User: The target is a GGDEF domain-containing protein from Pseudoalteromonas.

Target sequence: MKKRLQKTLRECIKHNKHLVLMMIDLDKFKPINDTYGHEAGDKVLIETAHRFKTLFHEQNDMCIRLGGDEFIVARQVNTFNKAATLEQATTLLKELQQQVSISNTKTCAVGASIGIAVAPTDGTELHELMHNGDKTLYHVKETGRGKVAFYDDIKN

Starting minibinder: NKEEMELIRLVLEVNYGVDPNSEEPYEEYLSEEDRQQFYAFLSRQLGDLSEEEFDQLLAEYREYIQ

Predicted complex (target, then binder):
């Protein structure tokens, strides 16, 4: 996992490209396992993975689960466009809010919180970039959840 | 079947970080612990799998991705 991200980040830096790193936490995922069992939780994770791959399906896109309810979407772009990136992340957020079928008769929904860090501006080393993305995600969770934020907007 | 093979592909790519564009076999991405967790996951989704059935599914997957 980190090997792929490190390689991609190095290529972005080498070729004067940008890496958009979206750190994603599924709100309320743990209660789904507790209430409906692990089979239901698995179905939520599978559908979530499908949604990521549907929206971020380009060759330069990566969708990776870190563990539990945490995911990364990484997108390599030649030119960073903050407005376009916000639109992409907002579309992802809306998609993640949709109901997921967990049985023939039951659906559930998870929320999501998204923190975005962009190389090289927000870091040129993977650990730095991920740290800043995580700080942004933490800020989102502390300020109400269910939204997108950029590290550039919350740093001091 | 095809649905099972696509489920395996999705889980390997997303949960275990398998690069679909790499020549490295997917086995290089999995620790022994990862393999056991993957087995448990597939057993929950596809119905109780013996270790033999799991190995057969992975053999089918190997052919599917060629």
């Amino acid at each position: 996992m980190k090997k792929r991200l490190q390689k991609t980040l190095r290529e972005c830096i080498k070729h004067n490209k940008h890496l958009v790193l979206m750190m994603i936490d599924l709100d309320k995922f743990k209660p789904i396992n507790d209430t409906y069992g692990h089979e239901a939780g698995d179905k939520v994770l599978i559908e979530t993975a499908h949604r990521f791959k549907t929206l971020f399906h380009e060759q330069n896109d990566m969708c990776i689960r870190l563990g539990g309810d945490e995911f990364i979407v990484a997108r390599q772009v030649n030119t960073f466009n903050k407005a376009a990136t916000l639109e992409q992340a907002t579309t992802l957020l809306k998609e993640l809010q949709q109901q997921v079928s967990i049985s023939n008769t039951k659906t559930c929904a998870v929320g999501a919180s998204i923190g975005i860090a962009v190389a090289p501006t927000d870091g040129t080393e993977l650990h730095e970039l991920m740290h800043n993305g995580d700080k942004t995600l933490y800020h989102v969770k502390e300020t109400g959840r269910g939204k997108v934020a950029f590290y550039d907007d919350i740093k001091n | 079947n095809k649905e099972e093979m696509e489920l395996i592909r999705l889980v390997l790519e997303v949960n275990y970080g398998v690069d679909p564009n790499s020549e490295e076999p997917y086995e290089e991405y999995l620790s022994e612990e990862d393999r056991q967790q993957f087995y448990a996951f597939l057993s929950r989704q596809l119905g109780d799998l013996s270790e033999e059935e799991f190995d057969q599914l992975l053999a089918e997957y190997r052919e599917y991705i060629q």

Advisor: All the structures and binding outcomes here are predictions from computed models of the complex, not measurements.

User: The first trial is L10M + E13Q in the binder's first helix. L10 rests against the target's A49 and H50, and E13 forms a salt bridge with its K53. Do these mutations weaken predicted binding?

Advisor: Yes, they do, and the binder has no reliable modeled placement. Glutamine gives up a charge and methionine changes a hydrophobic contact, so either could be responsible. The starting design remains the reference, meaning the best design so far.

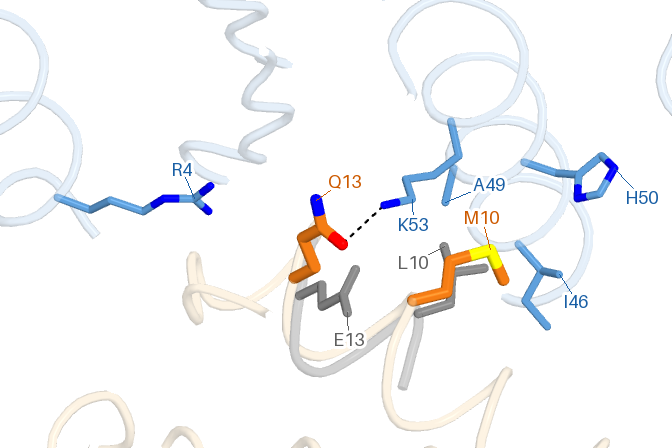
L10M + E13Q near the target's I46, A49, H50 and K53, with old side chains gray, new ones orange and target residues blue. Each close-up shows one of several predicted models, with close polar atoms joined by dashes; the discussion ignores those that don't recur across predictions.

User: D34, in the binder's second helix, has no consistent target contact. Is the binder with D34->E predicted to be weaker or stronger?

Advisor: Neither. Glutamate keeps the charge and also makes no lasting contact, which probably explains the tie. D34 stays.

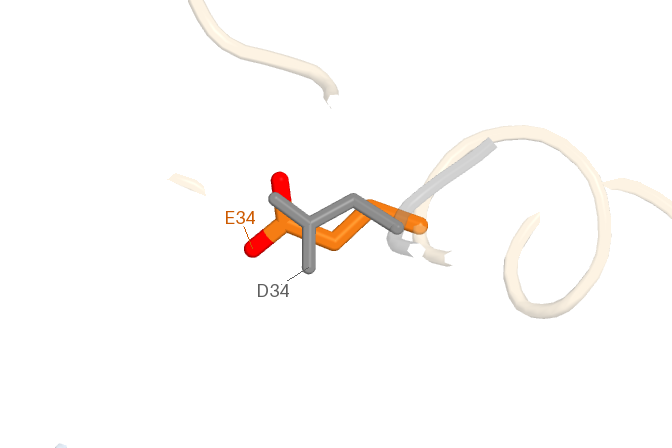
D34->E, with no target residue close enough to draw.

User: N15, in the first helix, only grazes the target's R65. Should N15->P be considered a gain-of-binding variant?

Advisor: No, predicted binding is neutral. Proline meets the target's L45, but its small ring may bury too little surface to help, or its backbone constraint may cancel the benefit. The reference is unchanged.

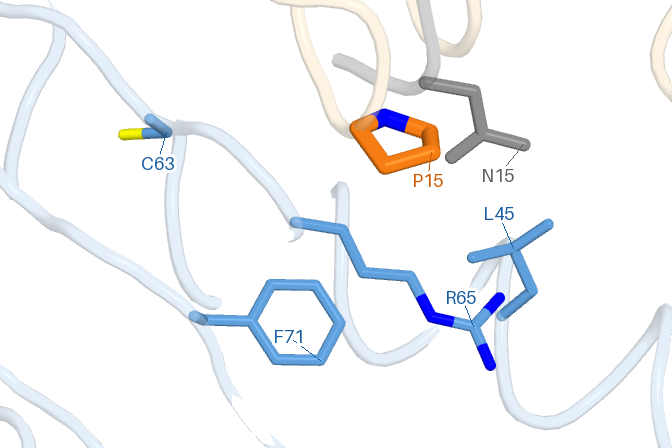
N15->P beside the target's L45, C63, R65 and F71.

User: R44, in the second helix, forms a salt bridge with the target's D42. Does R44->E give better predicted affinity than the reference has?

Advisor: No, poorer affinity, and the binding arrangement becomes uncertain. Reversing the charge probably turns attraction into repulsion near the target's acidic D42 and E39. R44 stays.

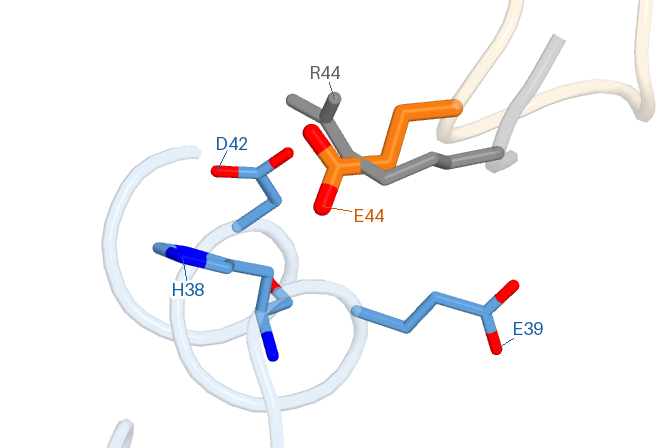
R44->E near the target's H38, E39 and D42.

User: On the same helix, F41 lies against the target's D42 and I46. Tell me whether F41->R improves affinity.

Advisor: No, predicted affinity drops, with no dependable docking position. Arginine could in principle pair with D42, but I46 likely needs a nonpolar neighbor. The mutation is dropped.

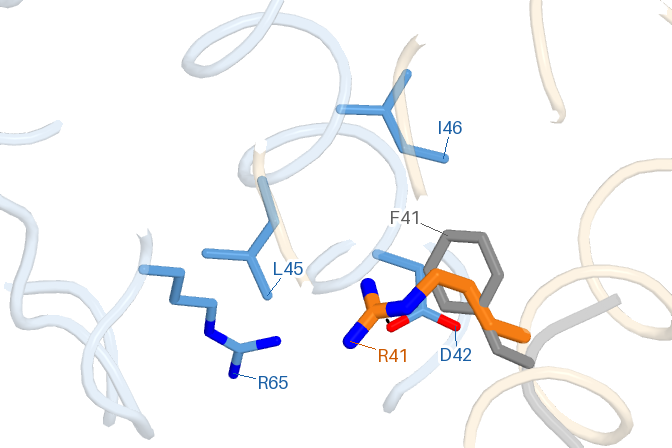
F41->R near the target's D42, L45, I46 and R65.

User: Back to N15 and its glancing contact with the target's R65. If the N15->L variant were built, would it beat the reference at binding?

Advisor: Most likely, yes, by the prediction. Leucine nestles against the target's L45, R65 and F71, although the binder's V14 loses contact with F71. It seems to cover a hydrophobic patch that asparagine leaves open and proline only partly reaches. This becomes the reference.

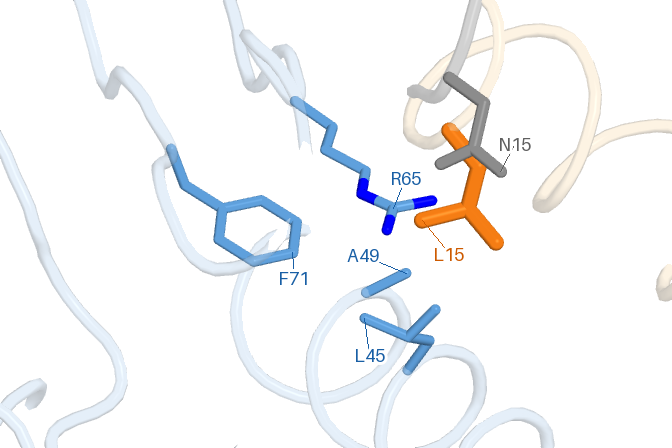
N15->L among the target's L45, A49, R65 and F71.

User: With L15 now against the target's L45, R65 and F71, does L15->R weaken binding?

Advisor: Yes, greatly in the prediction, and no convincing complex emerges. Arginine would bring a charge into that hydrophobic patch, next to the positive R65, which probably accounts for the loss. L15 stays.

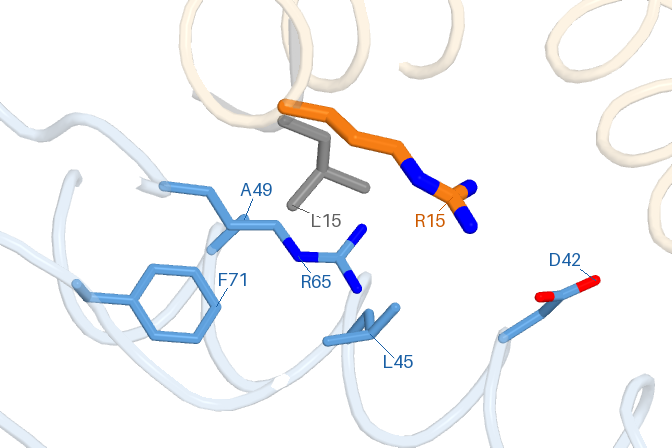
L15->R, laid onto the earlier design's pose, near the target's D42, L45, A49, R65 and F71.

User: In the first helix, L7 touches the target's I46. V14 touches its A49, K53 and C63, and makes a backbone-to-backbone hydrogen bond with R65. Is the binder with L7->A + V14->I weaker or stronger?

Advisor: Much weaker, as modeled, and its position on the target is unresolved. Alanine may uncover I46, while isoleucine may crowd a snug site. The trial cannot separate these effects, and neither mutation is kept.

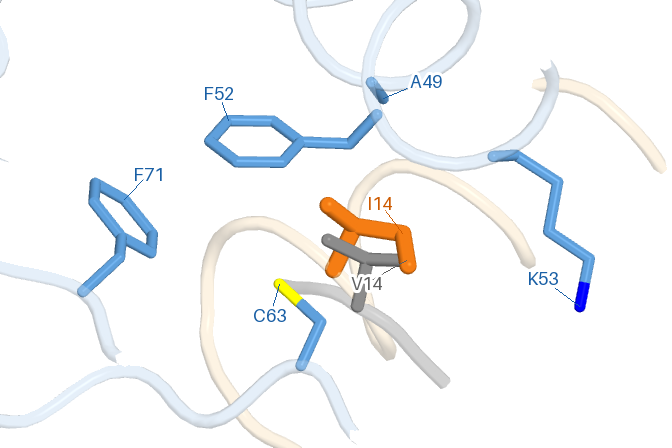
V14->I near the target's A49, F52, K53, C63 and F71.

User: The next trial is V14->L + D19->S. V14 has those same contacts, and D19, in a binder loop, lies against the target's R4 and forms a salt bridge with it. Is this a gain-of-binding variant?

Advisor: No, it is predicted to lose a great deal of binding, with no trustworthy placement. Serine cannot form the salt bridge, and leucine may be too large at 14. Both pairs that enlarge V14 fare badly, but the accompanying mutations could be the cause. The reference stands.

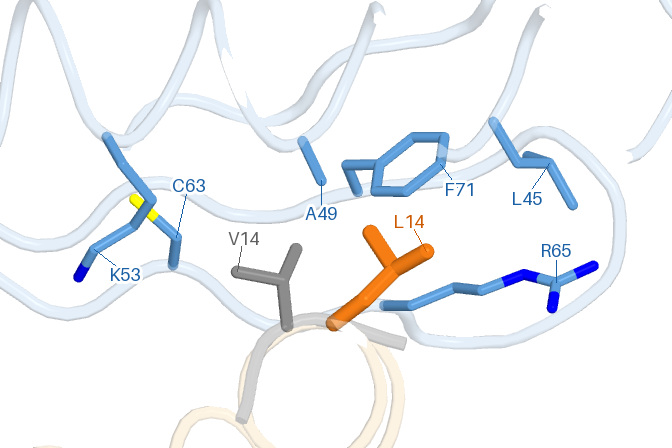
V14->L near the target's L45, A49, K53, C63, R65 and F71.

User: L10 still sits against the target's A49 and H50. Does L10->Q give better affinity than the reference has?

Advisor: No, far poorer predicted affinity, and the model cannot settle on a complex. A polar amide is probably costly to bury against the target's helix there. L10 stays.

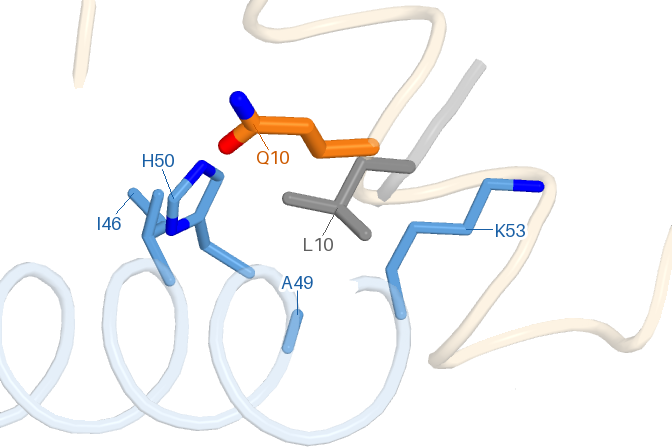
L10->Q near the target's I46, A49, H50 and K53.

User: Its neighbor V11 makes no regular contact with the target. Does V11->F improve affinity?

Advisor: No, computed affinity drops sharply, leaving the docking uncertain. No lost contact explains this. The large ring may collide with the target near I46 or disturb the binder's own fold. V11 stays.

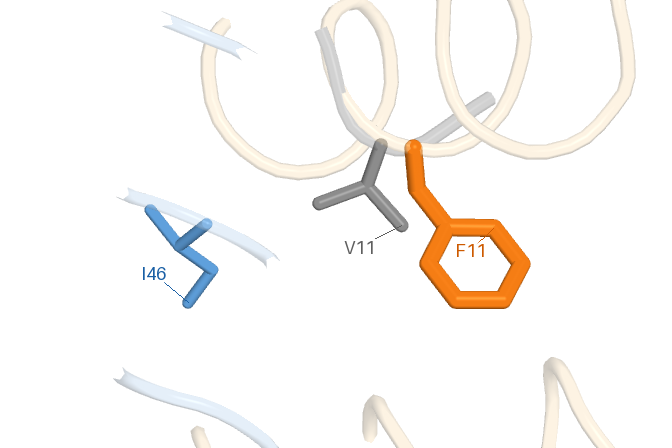
V11->F near the target's I46.

User: Now L10->M alone, replacing the leucine that meets the target's A49 and H50. Would that variant beat the reference?

Advisor: Probably not; it is predicted to fall short. Methionine keeps both contacts and reaches the target's I46 too, so the contacts alone don't explain the drop. It costs less than glutamine, suggesting that this site favors nonpolar side chains, and leucine's branched shape in particular. L10 stays.

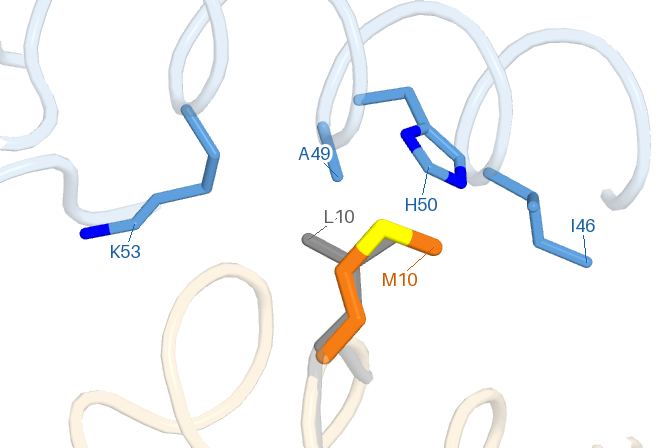
L10->M beside the target's I46, A49, H50 and K53.

User: L58, in the binder's third helix, has no lasting target contact. Does L58->M weaken predicted binding?

Advisor: No, it strengthens it. Methionine doesn't engage the target either, but the binder's V14 regains contact with the target's F71. Any effect is presumably indirect, perhaps through how the binder's helices fit together. This is the new reference.

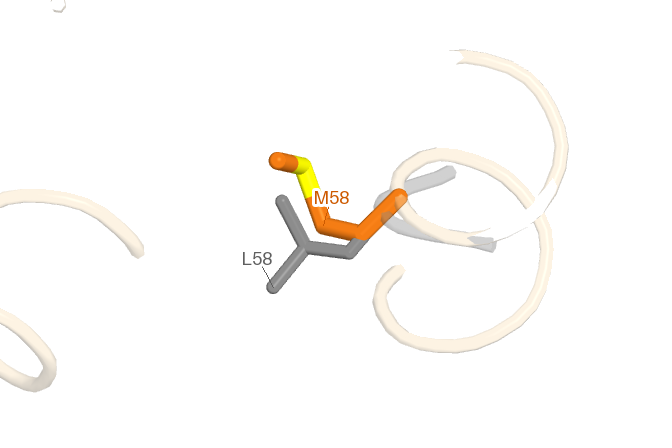
L58->M, with no target residue near enough to show.

User: Returning to F41, which meets the target's D42 and I46: is the binder with F41->M weaker or stronger?

Advisor: Stronger, according to the prediction. Methionine keeps both contacts. The binder's V11 now reaches the target's I46, L15 reaches A49, and R44 reaches E39, while the E13 salt bridge to K53 and the V14 contact with F71 disappear. Nonpolar unlike arginine, and more flexible than phenylalanine, methionine may let the helices settle better around I46. It is carried forward.

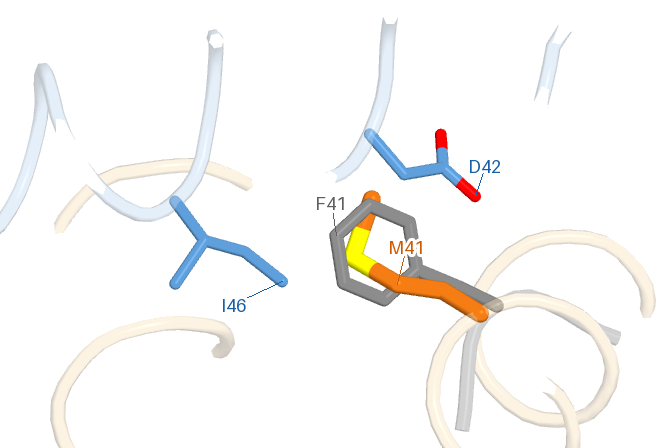
F41->M against the target's D42 and I46.

User: L15 now touches the target's L45, I46, A49, R65 and F71. Should L15->Q be considered a gain-of-binding variant?

Advisor: No, it loses heavily in predicted binding. Glutamine keeps only R65. The binder's V11 and M41 also let go of the target's I46, and R44 of E39. E13 regains K53, V14 regains F71 and Q45 meets K43, but these don't compensate. As with asparagine and arginine, a polar side chain seems ill suited to this patch. L15 stays.

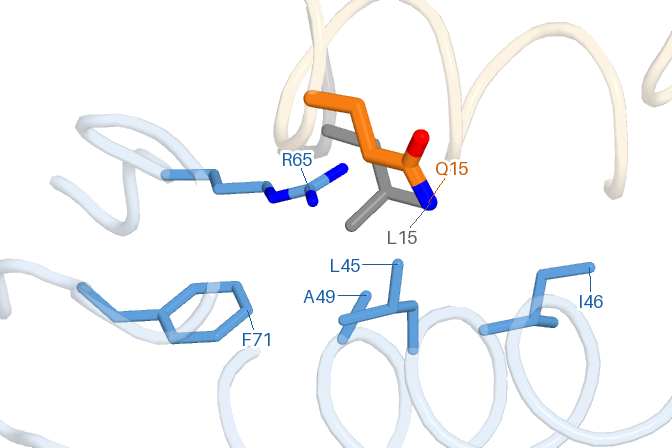
L15->Q near the target's L45, I46, A49, R65 and F71.

User: The binder's L7 touches the target's I46, and D19 pairs with its R4. Does L7->F + D19->G give better affinity than the reference has?

Advisor: No, poorer predicted affinity. Phenylalanine still meets I46, though the binder's V11 no longer does, and glycine only brushes R4. The missing salt bridge or the bulkier ring could be to blame. Neither mutation is kept.

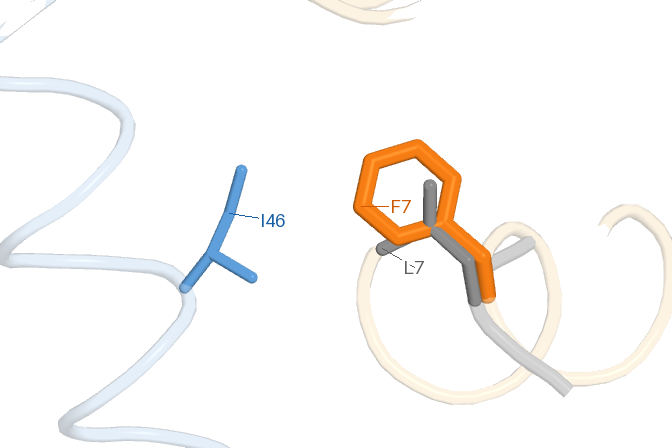
L7->F beside the target's I46.

User: Neither E4, in the binder's first helix, nor Y29, in a loop, touches the target consistently. Does E4->K + Y29->Q improve affinity?

Advisor: Yes, predicted affinity improves. Neither new residue makes a lasting target contact, and the binder's R44 loses its contact with the target's E39, so the contacts don't explain the gain. Neither mutation can be credited alone, and both join the reference.

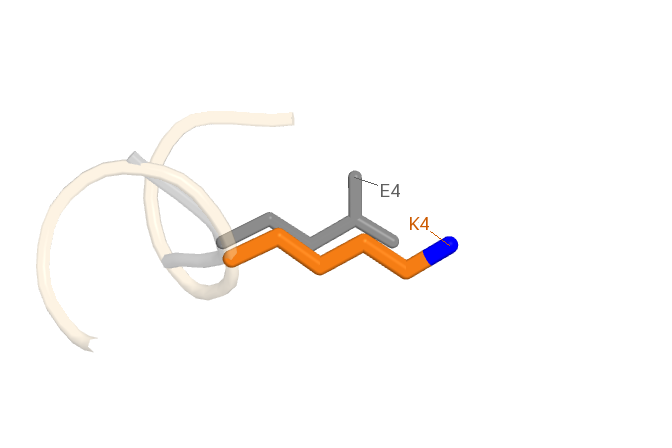
E4->K, with no target residue within drawing range.

User: Which design is best overall?

Advisor: That last reference, carrying E4->K + N15->L + Y29->Q + F41->M + L58->M. It is predicted to bind far better than the starting design, with a confidently modeled interface.

Final sequence: NKEKMELIRLVLEVLYGVDPNSEEPYEEQLSEEDRQQFYAMLSRQLGDLSEEEFDQLMAEYREYIQ

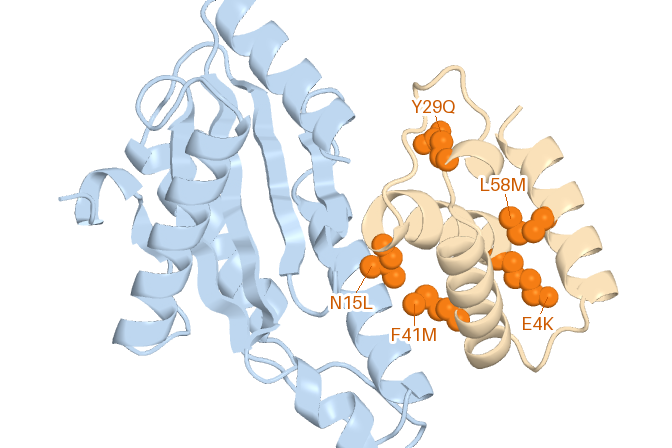
The whole final complex, with the target pale blue, the binder pale orange and the side chains that differ from the start as orange spheres.

User: What does this target want from a binder?

Advisor: The predictions favor nonpolar coverage of the target's L45, I46, A49 and F71. Leucine at binder position 15 reaches all four and does best of the residues tried there. L10 lies along the target's A49, H50 and K53, and V14 sits by A49, K53 and C63 while bonding its backbone to R65. L7, V11 and the flexible M41 surround the target's I46.

Around this core, the favored design pairs the binder's R44 with the target's D42 and D19 with R4, although D19 is never tested alone. R44 also touches the target's H38, and Q45 contacts D42 and I46 and hydrogen-bonds to the backbone of E39. The binder's E13 salt bridge appears dispensable.

The predictions disfavor polar or charged side chains at binder positions 10 and 15, arginine at 41, a negative charge at 44 and a large ring at 11. Resizing L7 or enlarging V14 also looks risky, though that evidence comes only from paired mutations.